User: The target is a cytosolic protein from Bacillaceae.

Its sequence is MERDIHSGYNDLKQVEIEMFVETAEKMVGQATMSLDRDMLEGAKQAIANAHDQLSRARRQATGVDEEFLSHYEQKLAKAEHQLNEALR

The starting minibinder is GVTLMHDKRKGTFYIRVLLGGEEFWFRLSERDYRRLERFARRNAKRIQILVPEKKGIIQIYVEVSDEAARRALEIIAEAGVEPMYRVRDPAAQ

Structure prediction before any mutation:
């Protein structure tokens, strides 16, 4: 594992993760209010994209602290649960 | 996939390219950013606009084929831009 990742990289990754997760939350909220099929599908894709970015960040084990990752993983899990409840 | 990021508060433009189990980040001029944005959109399988309202940052995620990602790296190299970061994804093949 390369440990010489610049602090600038960590800042960029944190911004990236925040934007993926917060976008998923917004899309889930909109989709669950409308129950529109296209919006529900978009929310599913947004969750998948956010999950992929979080999983990549955790596997890299560099630059993004554990508290930050756990916080955003919890936010994404809550949004996913909300979507799953709406799809029942 | 390719991520395009414009930090409006700093006036900076970035692109992230995922290819071959590696993650590349580049800082771009506005002109090169616009060129890569047009290229990515023309080759998009899917586009997701990432807009957290409170940050002054515009981020667009564009899903592209590996061939298109490779071409994006070639365009960046032809512009004389070297990566800011090159990071291997341990789970990648």
């Amino acid at each position: 594992m390369e440990r010489d990742i610049h602090s600038g990289y960590n800042d960029l990754k944190q911004v990236e993760i925040e934007m993926f997760v917060e976008t998923a939350e917004k899309m889930v909220g909109q989709a669950t209010m409308s129950l529109d099929r296209d919006m529900l599908e978009g929310a599913k894709q947004a969750i998948a994209n956010a999950h992929d970015q979080l999983s990549r960040a955790r596997r890299q084990a560099t630059g993004v602290d554990e508290e930050f990752l756990s916080h955003y993983e919890q936010k994404l899990a809550k949004a996913e649960h909300q979507l799953n409840e709406a799809l029942r | 996939g390719v991520t395009l990021m414009h930090d409006k508060r700093k006036g900076t433009f970035y692109i992230r390219v995922l290819l071959g189990g590696e993650e590349f980040w580049f800082r771009l001029s506005e002109r090169d950013y616009r060129r890569l944005e047009r290229f990515a959109r023309r080759n998009a399988k899917r586009i997701q606009i990432l807009v957290p309202e409170k940050k002054g940052i515009i981020q667009i995620y564009v899903e592209v084929s590996d061939e298109a990602a490779r071409r994006a790296l070639e365009i960046i190299a032809e512009a004389g831009v070297e990566p800011m970061y090159r990071v291997r994804d341990p789970a990648a093949q």

What is the site like?

Expert: It is a helical surface met mostly by the binder's strands. Target Y9, L12, M19 and F20 offer hydrophobic packing amid charged residues such as K13, E16 and R56. All structures and effects on binding here are computed, not measured.

User: Binder Q59, on strand 5, rests against target E16 and M19. Is Q59S an upgrade?

Expert: Yes, a predicted upgrade, and this mutant becomes the running best. Serine keeps only the M19 contact, while binder T3 and M5 settle against target E16. Glutamine may fit this spot poorly.

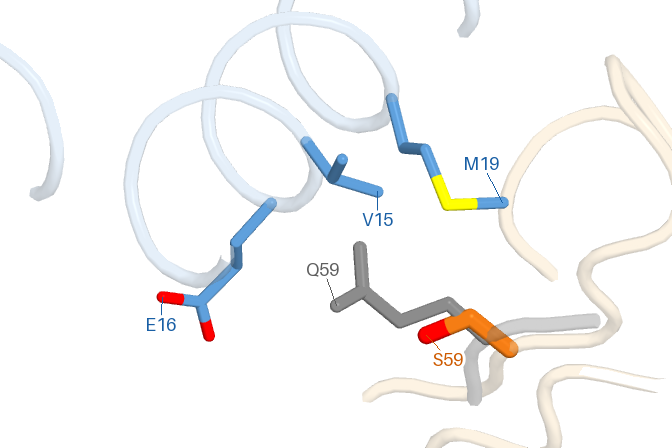
Q59S is shown near target V15, E16 and M19, with the old side chain gray, the new one orange and target residues blue. The close-ups each come from a single predicted structure, whose polar contacts are dashed; only those that persist from model to model count as bonds in the text.

User: Binder E23, on strand 3, hydrogen-bonds to target Y9 and Q60 and salt-bridges K13. What is your verdict on E23P?

Expert: Unfavourable; predicted binding goes down. Proline only grazes Y9, gives up those polar links and probably suits a strand poorly.

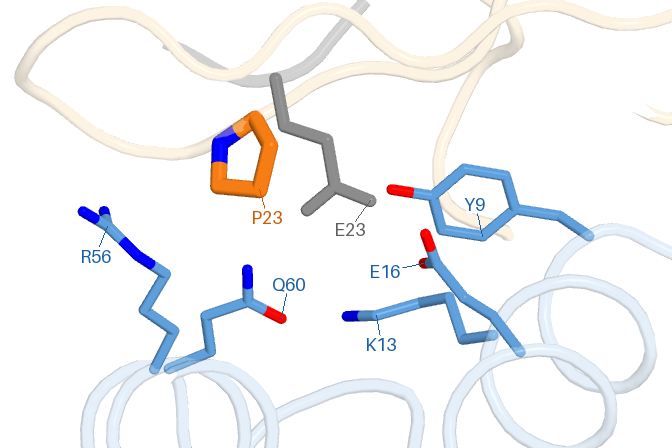
E23P is shown with target Y9, K13 and Q60.

User: Binder W25, also on strand 3, covers target Y9, L12 and E16. Does W25Y reduce affinity?

Expert: Yes, predicted affinity falls sharply. No reliable binding arrangement emerges, so contacts cannot explain why.

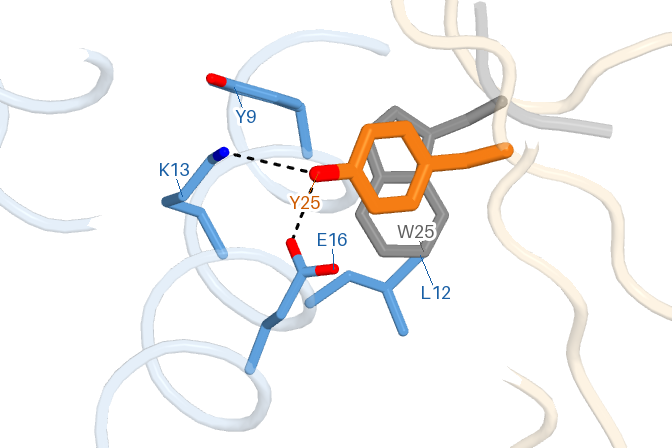
W25Y is shown with target Y9, L12 and E16.

User: Binder P52, on strand 4, has no lasting target contact. Should P52S go into affinity maturation?

Expert: Yes; it boosts modelled binding and joins the running best. Serine meets target M19, and removing proline may let the strand relax.

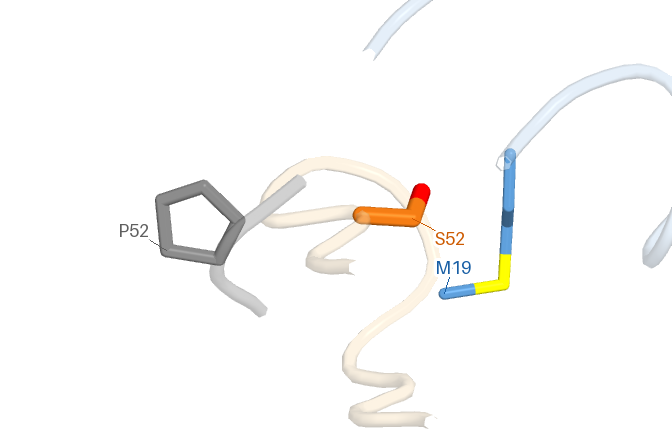
P52S is shown by target M19, with the old binder laid onto the new pose.

User: Binder E23 pairs with target K13, and binder L50, on strand 4, touches target M19, F20 and T23. Is E23M+L50H likely to be harmful?

Expert: Yes, it is predicted to be very harmful. The binder shifts, methionine loses the salt bridge, and histidine leaves F20 and T23, hydrogen-bonding to target E22. Either swap could be responsible.

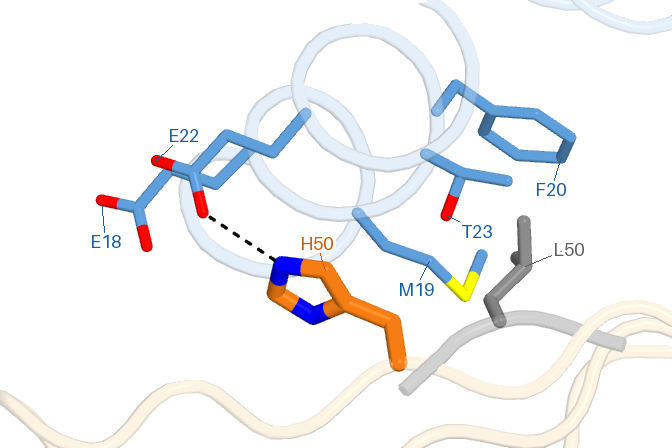
L50H is shown with target M19, F20, E22 and T23.

User: Binder Y61, on strand 5, lies against target F20 and N49. Could Y61S boost binding?

Expert: No, expected binding drops greatly. Serine scarcely reaches F20, and hydrogen bonds to target E16 and Q53 vanish elsewhere. The ring probably helps seat the sheet.

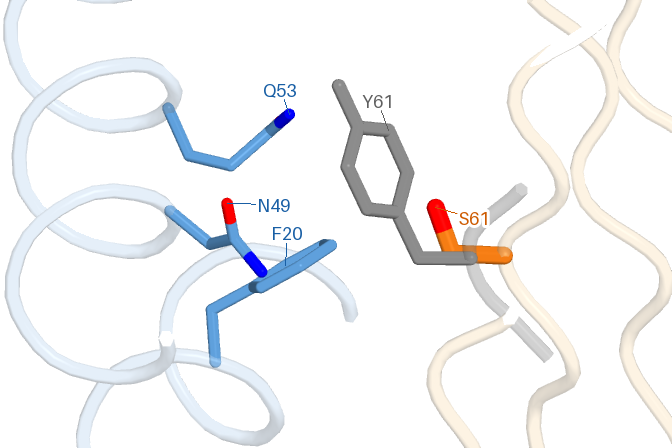
Y61S is shown with target F20, N49 and Q53.

User: In the binder's loops, K54 salt-bridges target E18 and E22, while P90 touches target R59 and Q60. Is K54L+P90I an upgrade?

Expert: No, a predicted downgrade. Leucine merely touches E18, while isoleucine adds target A61 and a backbone hydrogen bond to R59. The lost charge pairs may outweigh these gains, though neither swap is isolated.

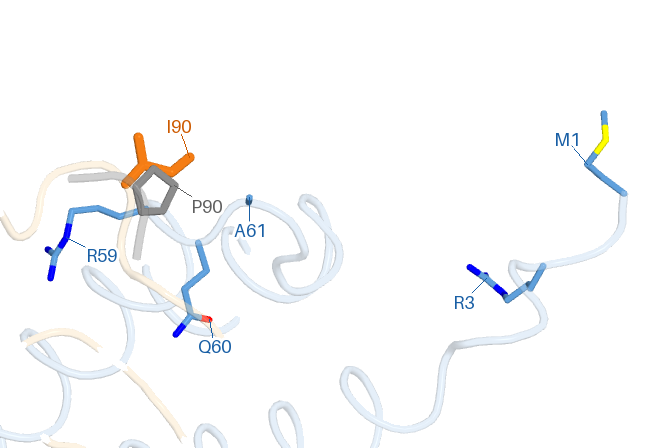
P90I is shown with target R59, Q60 and A61.

User: Binder L18, on strand 2, leans on target R56, and binder Y61 on target F20 and N49. What verdict would you give L18D+Y61H?

Expert: Strongly unfavourable; computed binding plunges. Aspartate salt-bridges R56, but histidine retains only F20. Losing tyrosine may matter again, though the two effects cannot be separated.

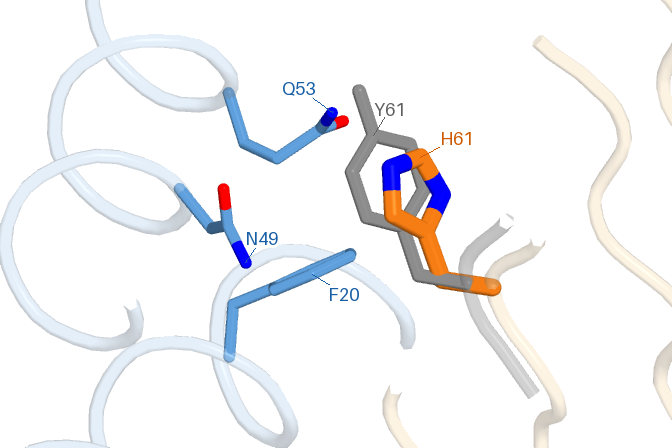
Y61H is shown with target F20, N49 and Q53.

User: Binder I57, on strand 5, touches target M19. Does I57R reduce affinity?

Expert: Yes, it reduces predicted affinity. Arginine contacts target V15 and M19, but binder K54 loses its bridge to target E18. This nonpolar patch probably disfavours a charge.

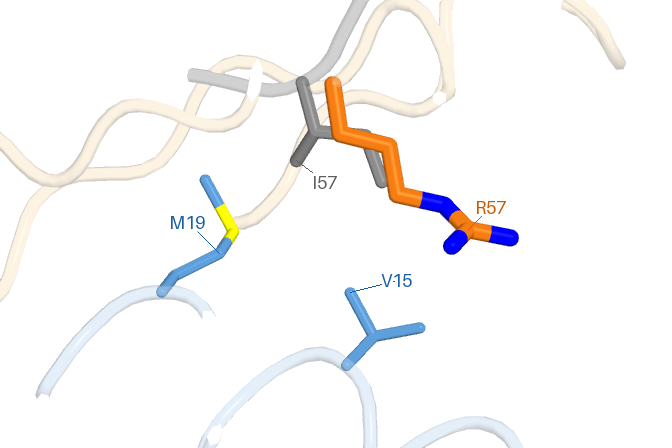
I57R is shown with target V15 and M19.

User: Binder W25 still covers target Y9, L12 and E16. Should W25H go into affinity maturation?

Expert: No; it undermines modelled binding. Histidine keeps Y9 and L12 and hydrogen-bonds to E16, but binder E23 lets go of target Y9. The smaller ring may support its neighbours less well.

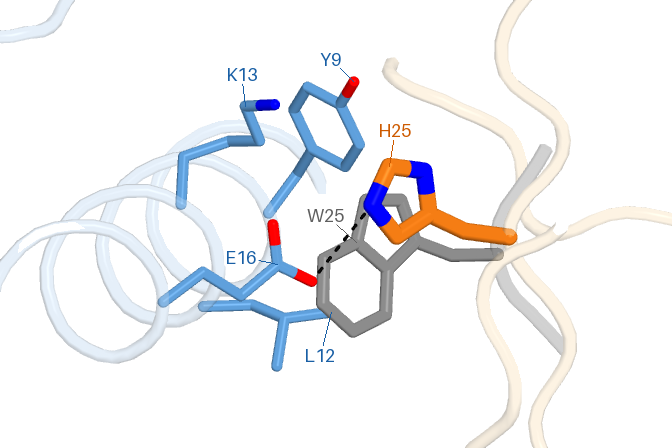
W25H is shown with target Y9, L12 and E16.

User: Binder S59 now only brushes target M19. Is S59L likely to be harmful?

Expert: No, it is predicted to be beneficial, and it enters the running best. Leucine reaches target E16, M19 and F20. Since serine beats glutamine and leucine beats serine, nonpolar fit probably matters more than size alone.

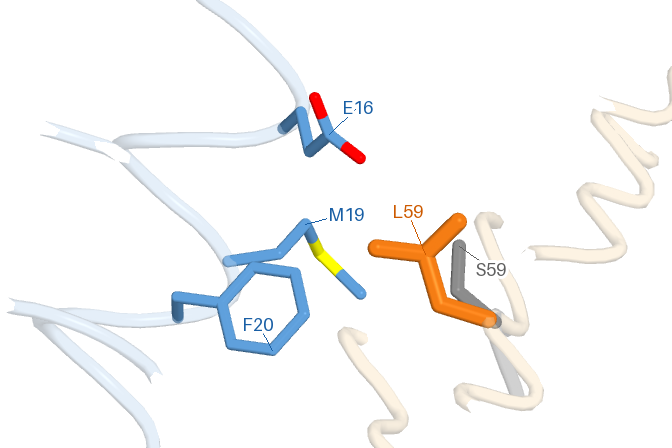
S59L is shown with target E16, M19 and F20.

User: Binder G1, on strand 1, has no stable contact, while binder L50 meets target M19, F20 and T23. Could G1S+L50M boost binding?

Expert: Yes, expected binding rises, and both swaps join the running best. Serine makes no stable contact either, and methionine keeps the same three partners. Its flexible chain may fit them better, but neither swap can take sole credit.

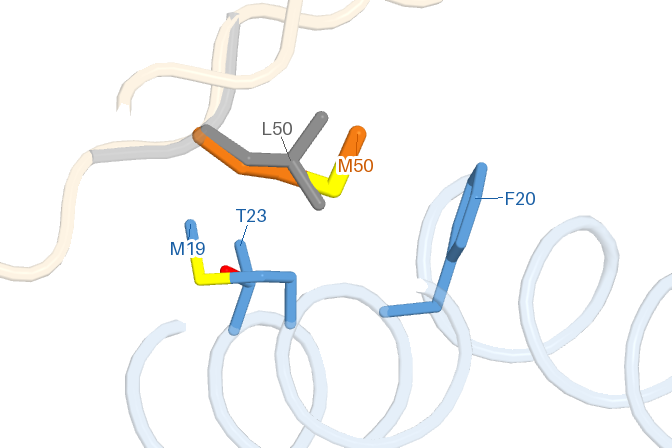
L50M is shown with target M19, F20 and T23.

User: Binder loop residue D89 salt-bridges target R56 and R59. Is D89S an upgrade?

Expert: No, more of a predicted sidegrade, so D89 stays. A backbone hydrogen bond to R56 replaces both bridges, which may be too exposed to water to contribute much.

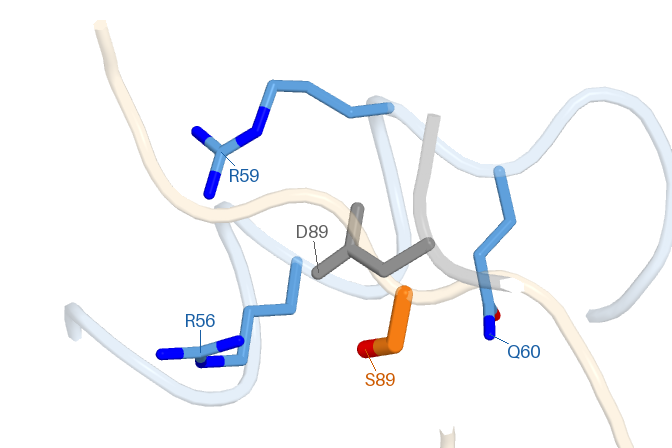
D89S is shown with target R56, R59 and Q60.

User: Binder loop residue K55 touches target M19 and salt-bridges E18 and E22. What is your verdict on K55L?

Expert: Neutral; computed binding is flat, and K55 stays. Leucine rests on E18 while binder K54 takes over both bridges, probably compensating.

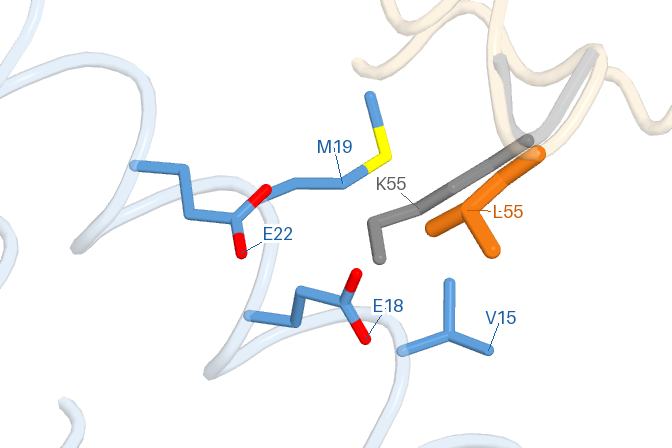
K55L is shown with target E18, M19 and E22.

User: Binder Y85, on strand 6, covers target G8, Y9 and L12 and hydrogen-bonds to Y9's backbone. Does Y85G reduce affinity?

Expert: No, predicted affinity is about the same, and the running best stands. Glycine hardly reaches Y9, and binder T3 gains a hydrogen bond to target E16. The contacts do not readily explain such tolerance.

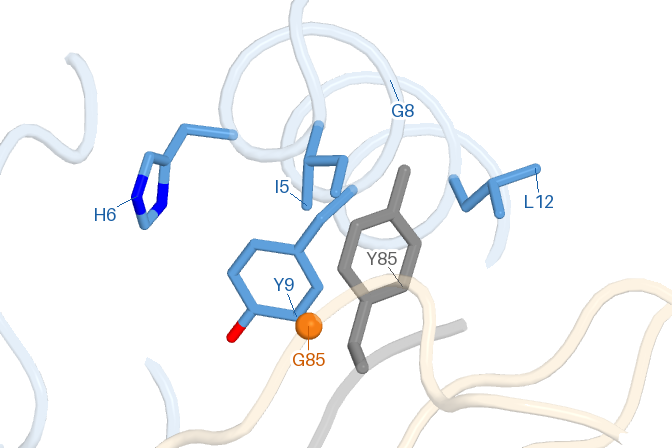
Y85G is shown with target G8, Y9 and L12.

User: Binder Q48, on strand 4, touches target A46 and hydrogen-bonds to N49. Should Q48M go into affinity maturation?

Expert: It is optional; modelled binding seems unaffected, and Q48 stays. Methionine lies against target F20, A46 and N49, perhaps repaying the lost hydrogen bond with packing.

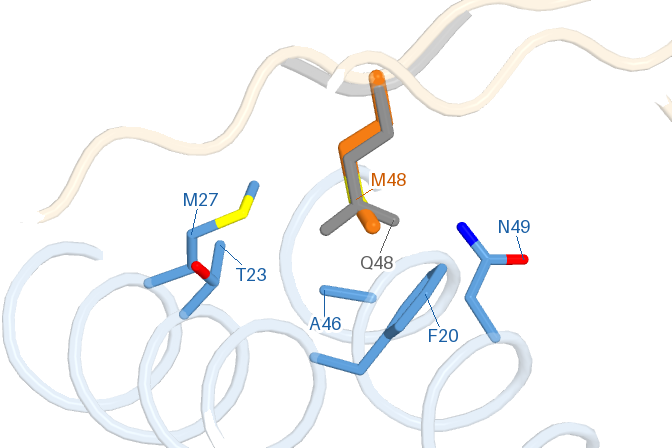
Q48M is shown with target F20, A46 and N49.

User: Binder R46, on strand 4, leans on target Q45. Is R46S likely to be harmful?

Expert: No, it is predicted to be neutral, and is not carried forward. Serine loses the contact, suggesting that it contributes little.

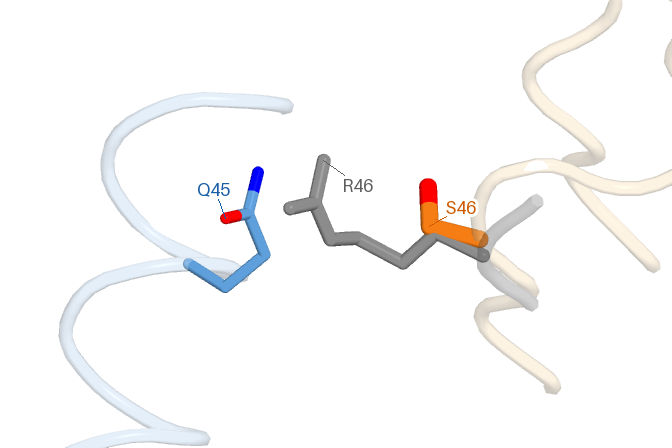
R46S is shown with target Q45.

User: Binder R88, on strand 6, grazes target Q60. Could R88Q boost binding?

Expert: No, expected binding stays level, so R88 remains. Glutamine also just skims Q60, probably too lightly to matter.

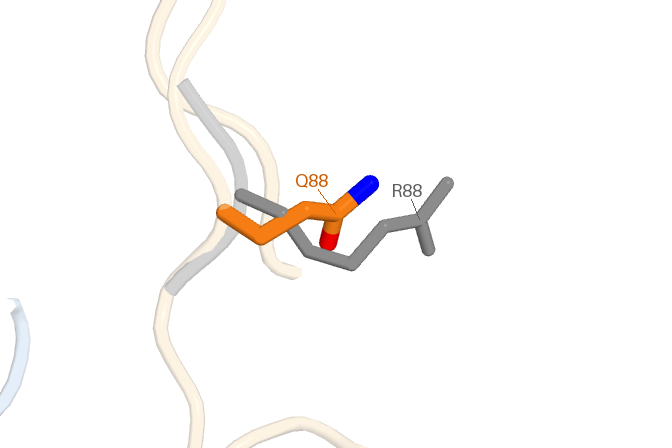
R88Q is shown with no target residue close enough to draw.

User: Binder W25 now contacts target Y9, L12, K13 and E16. Is W25R an upgrade?

Expert: No, a predicted sidegrade, so W25 stays. Arginine keeps Y9 and salt-bridges E16, while binder M5 and M84 pick up target L12. Its reach and charge may compensate in a way tyrosine and histidine cannot.

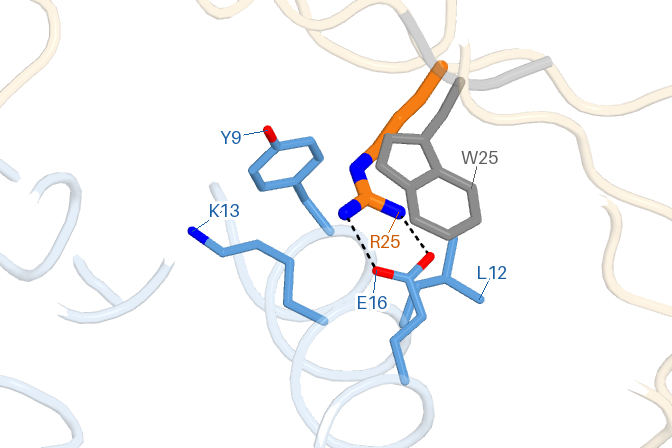
W25R is shown with target Y9, L12, K13 and E16.

User: Which mutant is best overall?

Expert: The one carrying G1S+L50M+P52S+Q59L relative to the start. It is predicted to bind far better, with a confidently modelled interface.

Its sequence is SVTLMHDKRKGTFYIRVLLGGEEFWFRLSERDYRRLERFARRNAKRIQIMVSEKKGIILIYVEVSDEAARRALEIIAEAGVEPMYRVRDPAAQ

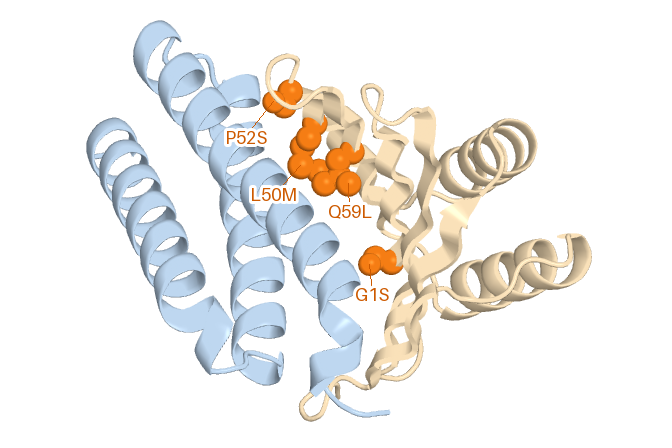
The final complex is shown with the target pale blue, the binder pale orange and side chains that differ from the start as orange spheres.

User: What does this target want from a binder?

Expert: The predictions favour nonpolar cover around target M19 and F20, supplied by binder M50, I57, L59 and Y61, with serine rather than proline at binder position 52. Around target Y9, K13 and E16, they favour binder E23 alongside tryptophan or arginine at 25. A loop lysine facing target E18 and E22 also seems worth keeping.

Binder positions 46, 48, 55, 85, 88 and 89 each tolerate the one swap examined. On the binder, the predictions argue against proline at 23, tyrosine or histidine at 25, arginine at 57 and serine at 61, and against E23M+L50H, K54L+P90I and L18D+Y61H as pairs.